Target, an AlpA family phage regulatory protein from Pandoraea: MSYSTSRGVRPPQLPTPTLCHAPGAGGASSDSCPPVIDPILLLPEVLTIVRIGRTTLYKMIKEGTFPAPLHLSSRIRGWRMSSVKAFLDSLESAA

Starting binder, a nanobody numbered sequentially along its chain: EVQLVESGGGVVQPGGSLRLSCVASRISYRLNMVAWYRQTPGNQRDWLATIFSADVTNYADSVKGRFTVSRDNAKNTVYLQMNSLRPEDTALYYCRDNIRGYWGQGTLVTVSS

Computed backbone of the complex, before any changes:
Amino acid sequence: MSYSTSRGVRPPQLPTPTLCHAPGAGGASSDSCPPVIDPILLLPEVLTIVRIGRTTLYKMIKEGTFPAPLHLSSRIRGWRMSSVKAFLDSLESAA
Amino acid sequence: EVQLVESGGGVVQPGGSLRLSCVASRISYRLNMVAWYRQTPGNQRDWLATIFSADVTNYADSVKGRFTVSRDNAKNTVYLQMNSLRPEDTALYYCRDNIRGYWGQGTLVTVSS
């Protein structure tokens, strides 16, 4: 059992290993954050983070509006967290 | 109110290179997510490449390794560097702001002779 910070919102980690923000789906605390790396997110995690449906996400990928997935296997697709962040930052007026 | 303008198209020999540019009509308008597409007669527009915030990029398999999308924020310009061009790359090339859906007018690239 790691830290139980149910109310905290944590931005992306910059320093060496620290407590990670839990993803929205499933929300459980036992999956700890690895050291400073660019982890792979799976579809349920991505859908939770971007808050859009599966069908819309795949339409956006085909249209070039969302980053294309990495092929982890013939059946499993994933995204680097940095790619999902770049999409979100593009929507925010980081502009 | 915002318009995108492509430039840099022209005629080039096979194996040649061109760099396309895409600018917004207003300097204050940021190009956070811009994609390049191309269209041949009688076909729908094909997605080629997208650049996101922090210069994260994606490419269609058909152009990966030959085309590079990049951004110059000081000039509010997005570029498409096209290398090793083939006759099959002949098309009208468009940039699009994929957040708001604005298209440019297109710039023609012809790869022949």

The site on the target consists of a helix ending at Glu63, a loop from Gly64 to Ala68, and a helical stretch from Ser82 to Ala94. The nanobody meets it with all three CDR loops and two framework residues, Tyr37 and Trp47. Every structure here is a model, and every verdict on binding is a prediction drawn from the modelled interface, not a measurement. Each design is made from, and compared with, the parent sequence, meaning the best so far.

The first design has tryptophan in place of Ser53 in CDR2 and phenylalanine in place of Ile99 in CDR3. The serine lies against the target's Ala86, Asp89 and Ser90, its backbone hydrogen-bonded to Ser90, and the isoleucine touches Ser90 and Leu91. The pair is predicted to be very harmful, and no reliable complex emerges. Two large rings may be too much so close to the helix, though either could be responsible.

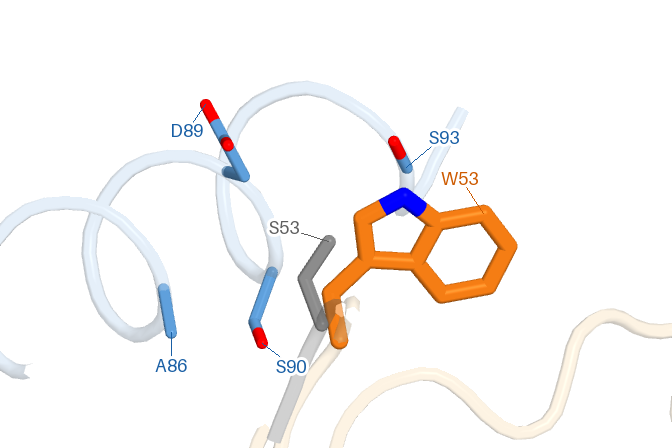
Tryptophan in place of Ser53 near Ala86, Asp89 and Ser90, with the old side chain gray, the new one orange and target residues blue. In every panel, a dashed line is a polar contact in that particular model; a bond that most other predictions lack is treated as absent in the text.

Next comes asparagine in place of Val56, a CDR2 residue resting on the target's Ser83 and Ala86. This design comes out ahead in the prediction and becomes the parent sequence. Asn56 touches only Ala86. A polar amide may suit a spot bordered by serines, but the contacts do not explain the gain.

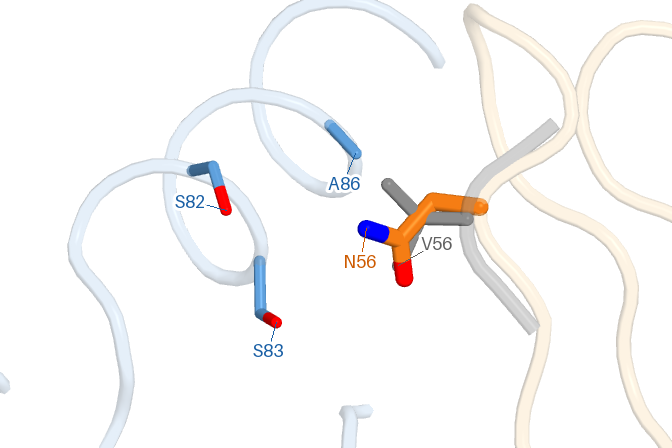
Asparagine in place of Val56, beside the target's Ser82, Ser83 and Ala86.

Leucine in place of Phe52 is paired with tyrosine in place of Asn56, the neighbor of the target's Ala86. Phe52, in CDR2, bridges the target's loop and helix, touching Thr65, Phe66, Pro67, Ala86 and Phe87. Expected affinity falls sharply, and the binder's position becomes uncertain. Leucine probably cannot cover the same surface as a flat ring, although the tyrosine may also crowd the helix.

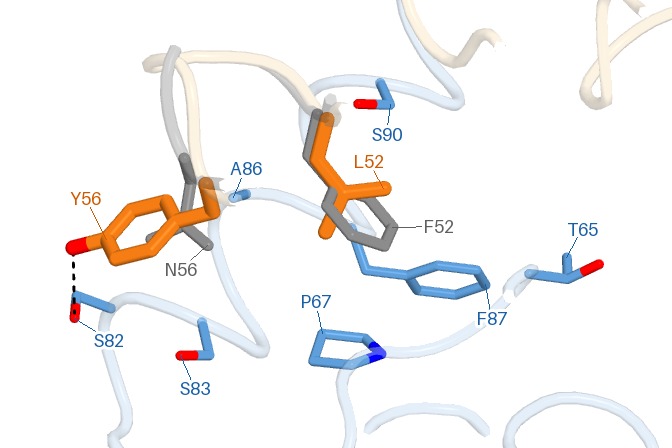
Leucine in place of Phe52 and tyrosine in place of Asn56, with target residues including Pro67, Ser83, Ala86 and Phe87.

In CDR1, a single edit puts tyrosine in place of Arg30, which reaches the target's Ala94. It is predicted to be harmful. Tyr30 finds no lasting contact, and the binder's Asn32 loses a hydrogen bond to the backbone of the target's Glu92. A stiff, bulky ring may sit awkwardly here and shift the loop.

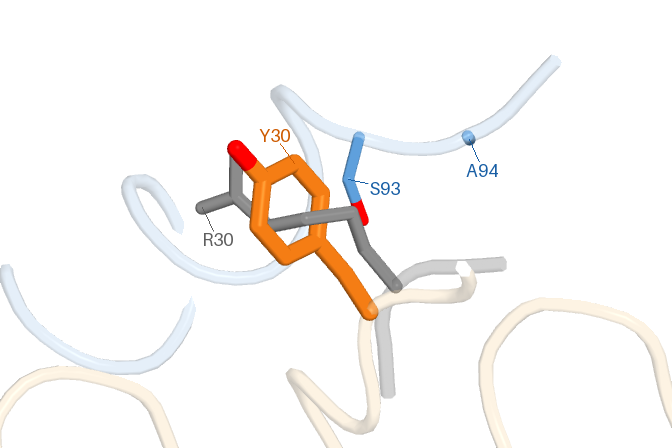
Tyrosine in place of Arg30, near the target's Ser93 and Ala94.

Three edits follow together: isoleucine in place of Phe52, asparagine in place of Arg96 and leucine in place of Ile99. They replace the bridging ring, a CDR3 residue that grazes the target's Thr65, and the contact with its Ser90 and Leu91. The design comes out far behind in the prediction, with no dependable binding geometry. Loss of the ring is again a plausible cause, but the CDR3 edits cannot be cleared.

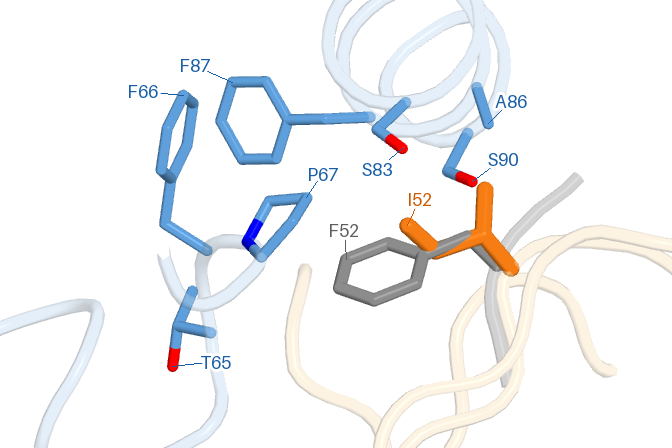
Isoleucine in place of Phe52, overlaid on the parent's pose among the target's Thr65, Pro67, Ala86 and Phe87.

Another design combines asparagine in place of Ser53, asparagine in place of Arg96 and isoleucine in place of Asn98. Ser53 sits against the target's helix, Arg96 brushes its Thr65, and Asn98 in CDR3 hydrogen-bonds to the backbone of its Gly64. These edits are expected to reduce affinity greatly, and the model settles on no arrangement. Isoleucine's side chain cannot form that bond, and asparagine may be too large at 53.

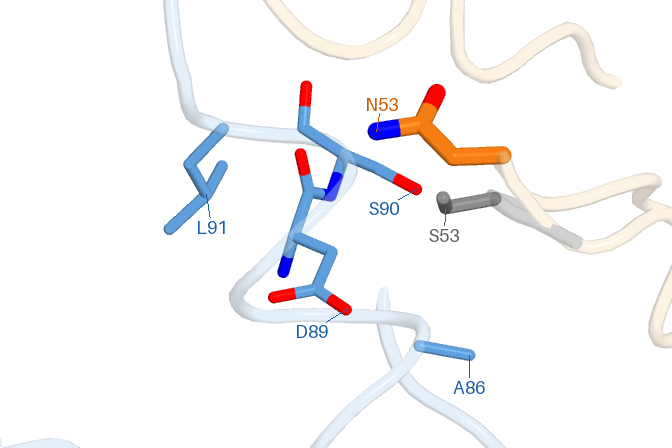
Asparagine in place of Ser53, overlaid on the parent's pose by the target's Ala86, Asp89 and Ser90.

Isoleucine in place of Phe52 is then tried with alanine in place of Ser53, altering both the bridge from the target's loop to its helix and the adjacent contact with Ala86, Asp89 and Ser90. The prediction puts this design far behind, without a trustworthy complex. Alanine adds no bulk and can keep a backbone hydrogen bond, so the branched isoleucine is the likelier problem.

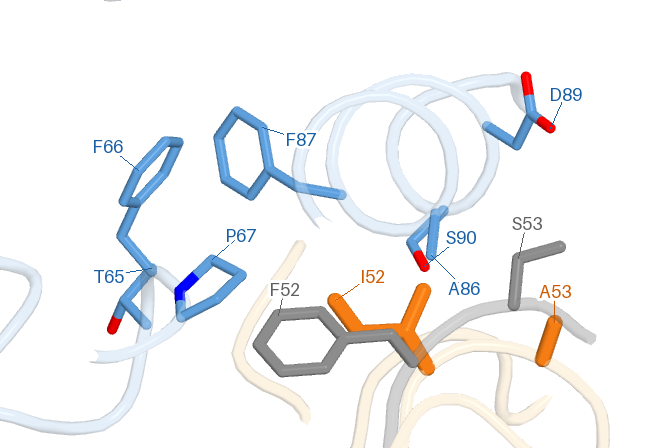
Isoleucine in place of Phe52 and alanine in place of Ser53, overlaid on the parent's pose near the target's Pro67, Ala86, Phe87 and Ser90.

The next design edits every CDR, with isoleucine in place of Met33, threonine in place of Asn58 and leucine in place of Ile99. Met33 touches the target's Thr65, Phe87 and Ser90; Asn58 lies on Pro67 and Ala68 and bonds to the Ala68 backbone; Ile99 meets Ser90 and Leu91. The combination is predicted to be severely harmful and cannot be placed with confidence. Methionine's slender, flexible chain may fit where a branched one cannot, though that is only one possibility.

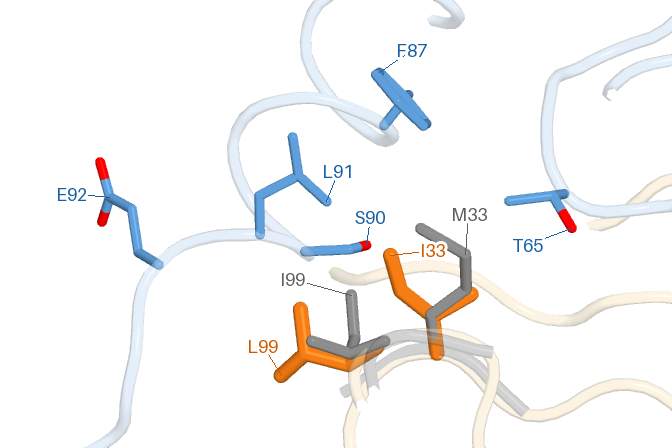
Isoleucine in place of Met33 and leucine in place of Ile99, overlaid on the parent's pose near the target's Thr65, Phe87, Ser90 and Leu91.

Leucine in place of Asn56 and phenylalanine in place of Ile99 change the contacts with the target's Ala86 and with its Ser90 and Leu91, respectively. This design comes out behind in the prediction. Leu56 reaches Pro67, Ser83 and Ala86, while Phe99 keeps only Leu91. Elsewhere, the binder's Asn98 gains contact with Thr65 but loses its bond to Gly64, Met33 leaves Thr65, and Asn58 no longer rests on Ala68. The larger side chains may buy local contact by unseating the binder from the target's loop.

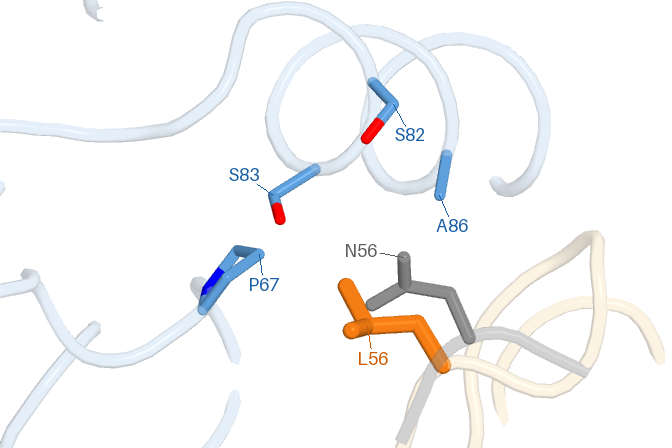
Leucine in place of Asn56, with the target's Pro67, Ser83 and Ala86.

Two hydrogen-bonding positions change with threonine in place of Asn32 and lysine in place of Asn58. Asn32, in CDR1, lies on the target's Ser90 and bonds to it and to the Glu92 backbone; Asn58 bonds to the Ala68 backbone. A large loss of affinity is expected, and no convincing complex forms. Threonine may fall short of the helix, or lysine may be too long for the close approach to the loop.

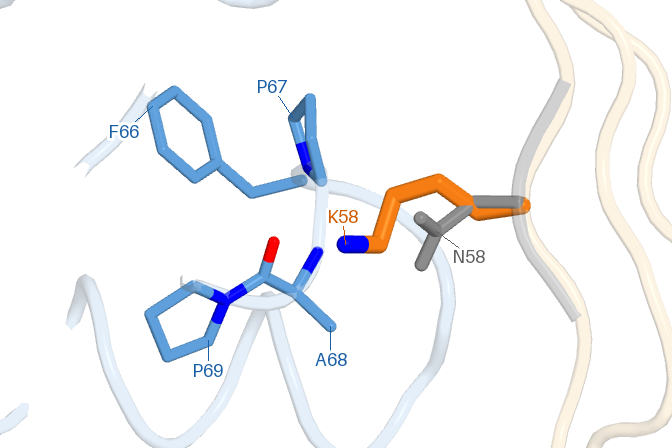
Lysine in place of Asn58, overlaid on the parent's pose beside the target's Pro67 and Ala68.

Isoleucine in place of Phe52 returns, now with histidine in place of Asn98. The old residues supply the ring over the target's Pro67 and Phe87 and a hydrogen bond to its Gly64 backbone. The design trails far behind in the prediction and has no settled pose. Isoleucine has now accompanied this result with three different sets of edits, which strengthens the case against it without clearing histidine.

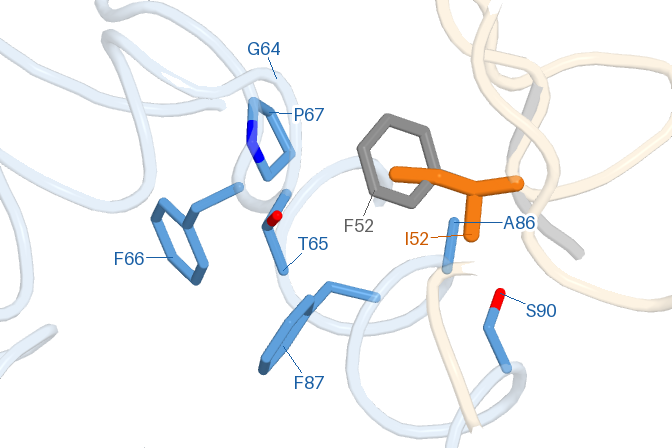
Isoleucine in place of Phe52, overlaid on the parent's pose near the target's Gly64 to Pro67, Ala86 and Phe87.

Threonine in place of Phe52 and histidine in place of Asn56 replace the bridging ring and the nearby contact with the target's Ala86. They are predicted to be highly harmful, leaving the binding mode unresolved. Small, polar threonine would probably leave much of the nonpolar surface between loop and helix uncovered.

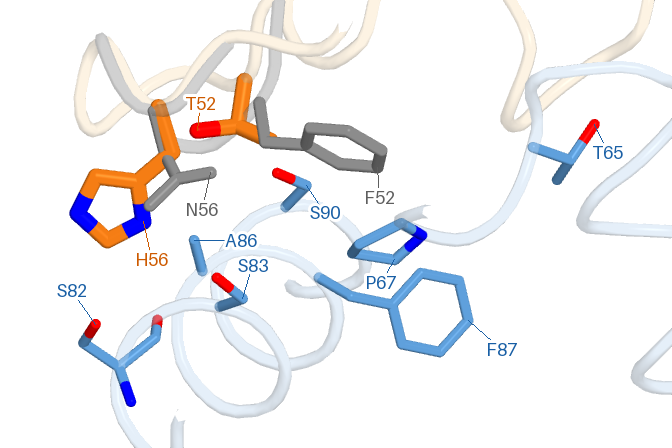
Threonine in place of Phe52 and histidine in place of Asn56, overlaid on the parent's pose near the target's Pro67, Ser83, Ala86 and Phe87.

A further CDR2 design has tyrosine in place of Phe52, alanine in place of Ser53 and serine in place of Asn58. These positions touch the target's loop and helix together, its helix alone, and its Pro67 and Ala68, respectively. The edits are expected to enhance affinity, and all three enter the parent sequence. Tyr52 keeps most of the ring's contacts and adds a hydrogen bond to the Thr65 backbone. Ala53 preserves the serine's contacts, and Ser58 still bonds to Ala68. The binder's Asn56 gains a bond to Ser83 and Ile99 reaches Ala94, while Asn32 loses its bond to Glu92. A ring that also carries a hydroxyl seems well matched to nonpolar surface edged by exposed backbone, but the credit cannot be divided.

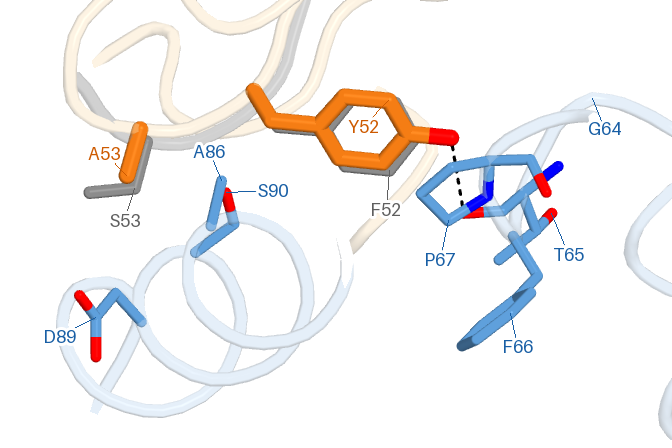
Tyrosine in place of Phe52 and alanine in place of Ser53, with target residues including Thr65, Pro67, Ala86 and Ser90.

Serine in place of Arg30 comes with valine in place of Asn56, restoring the starting residue there. Arg30 now only skims the target's Ser93, while Asn56 touches Ser83 and Ala86 and hydrogen-bonds to Ser83. The pair is predicted to be helpful and is carried forward. Ser30 lightly touches Ser93 and Ala95, and Val56 keeps both contacts without the bond. Since valine was earlier the less favored residue, either the smaller side chain at 30 drives the gain or the preference at 56 depends on its altered neighbors.

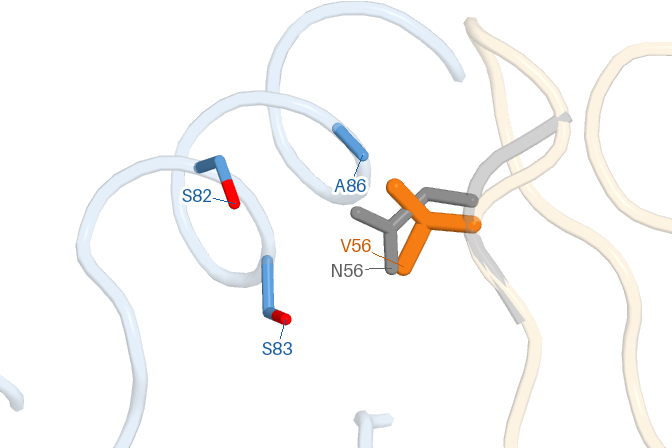
Valine in place of Asn56, beside the target's Ser82, Ser83 and Ala86.

Adjacent CDR1 edits put glutamine in place of Asn32 and valine in place of Met33. Asn32 currently touches and bonds to the target's Ser90 and Ser93, and Met33 spans Thr65, Phe87 and Ser90. Predicted affinity drops steeply, with no credible placement of the binder. Glutamine may overshoot the asparagine's partners, and valine probably lacks methionine's reach.

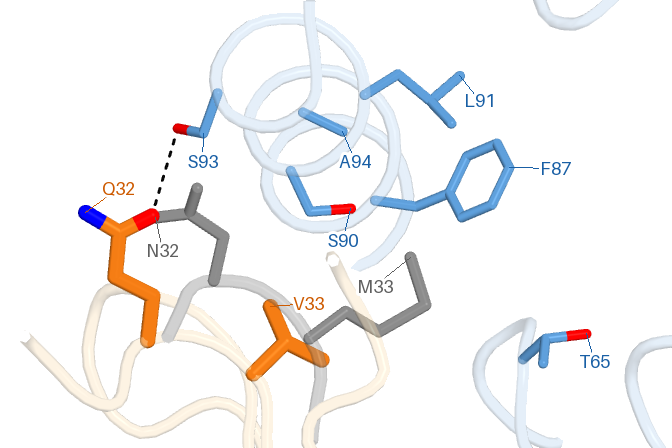
Glutamine in place of Asn32 and valine in place of Met33, near the target's Thr65, Phe87, Ser90 and Ser93.

Serine in place of Tyr29 and isoleucine in place of Val34 alter two CDR1 residues that have no persistent contact with the target. The design comes out ahead in the prediction and takes over as the parent sequence. Ser29 just reaches the target's Ser93, and Ile34 makes no steady contact. The binder's Asn32 trades its backbone bond to Ser90 and its packing against Ser93 for a new hydrogen bond to Ser93, and Ile99 leaves Ser90. These shifts do not clearly explain the gain, which may come from how CDR1 is shaped or supported.

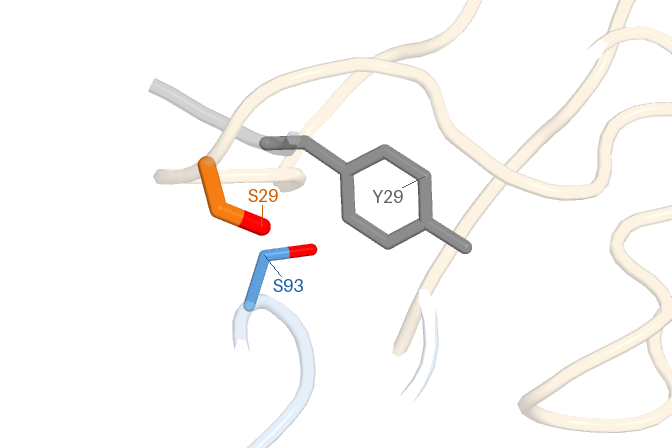
Serine in place of Tyr29 near the target's Ser93, with the previous binder overlaid on the new pose.

Phenylalanine in place of Tyr52 and asparagine in place of Ser58 restore two starting residues, alongside valine in place of Ile99. In the parent sequence, Tyr52 bridges the site and now bonds to the backbone of the target's Phe66, Ser58 touches Pro67 and bonds to Ala68, and Ile99 touches Ala94. The design comes out far behind in the prediction. Yet the new residues keep nearly all these contacts, and the binder's Asn32 regains its backbone bond to Ser90. Only the bond to Phe66 disappears, which suggests that the tyrosine hydroxyl matters, although it may not account for so large a loss.

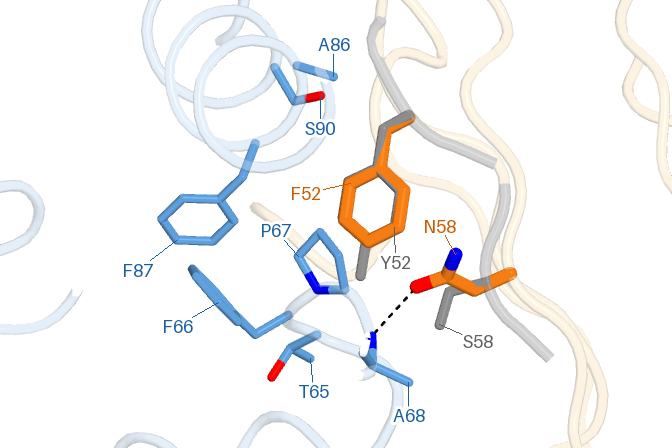
Phenylalanine in place of Tyr52 and asparagine in place of Ser58, with target residues including Phe66, Pro67, Ala68 and Phe87.

Arginine in place of Asn32 is combined with asparagine in place of Val56 and leucine in place of Ser58. Asn32 lies on the target's Ser90 and bonds to Ser93, Val56 touches Ser83 and Ala86, and Ser58 bonds to the Ala68 backbone. The edits are expected to reduce affinity markedly, and no reliable pose results. Asparagine has been accommodated at 56 before, so suspicion falls on the long arginine and on leucine, whose side chain cannot hydrogen-bond.

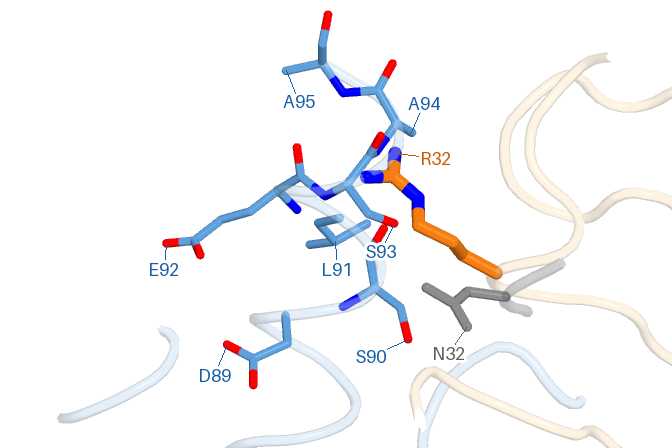
Arginine in place of Asn32, overlaid on the parent's pose along the target's Asp89 to Ala95.

The best design overall is the parent sequence that emerged from the edits at 29 and 34: EVQLVESGGGVVQPGGSLRLSCVASRISSSLNMIAWYRQTPGNQRDWLATIYAADVTSYADSVKGRFTVSRDNAKNTVYLQMNSLRPEDTALYYCRDNIRGYWGQGTLVTVSS

It differs from the start by Ser29, Ser30, Ile34, Tyr52, Ala53 and Ser58. It comes out far ahead of the starting nanobody in the prediction, with a confidently modelled interface.

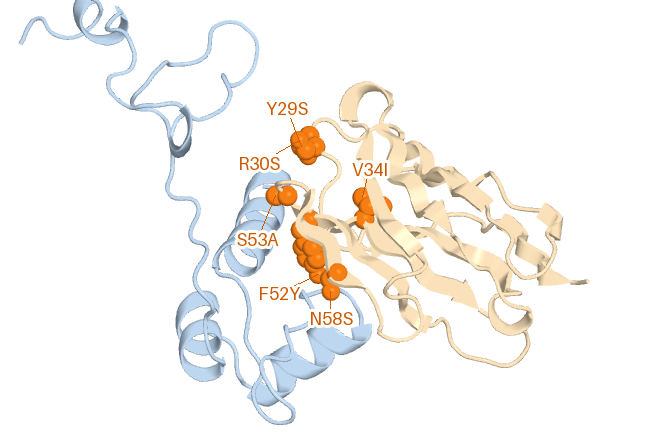
The whole final complex, with the target pale blue, the binder pale orange and side chains that differ from the start as orange spheres.

The predictions favor a binder that spans the target's loop and helix with an aromatic ring at 52, preferably tyrosine, covering Thr65, Phe66, Pro67, Ala86 and Phe87 while bonding to the loop's backbone. Flexible Met33 shares that surface. Around them, the binder's Tyr37, Thr50, Asn98 and Ser58 supply hydrogen bonds to the target's backbone at Glu63, Gly64 and Ala68, and Trp47 rests on Glu63 and Gly64. Along the target's helix, the favored side chains are compact: alanine at 53, valine or asparagine at 56, asparagine at 32 and serines at 29 and 30, with Ile99 touching Ala94.

The predictions disfavor a ring at 30 and designs with a nonaromatic residue at 52, a branched residue at 33, extra bulk at 53 or 56, or replacements for Asn32, Asn98 or Ile99. Apart from the ring at 30, these were tried only in combination, so each is a caution rather than an isolated effect.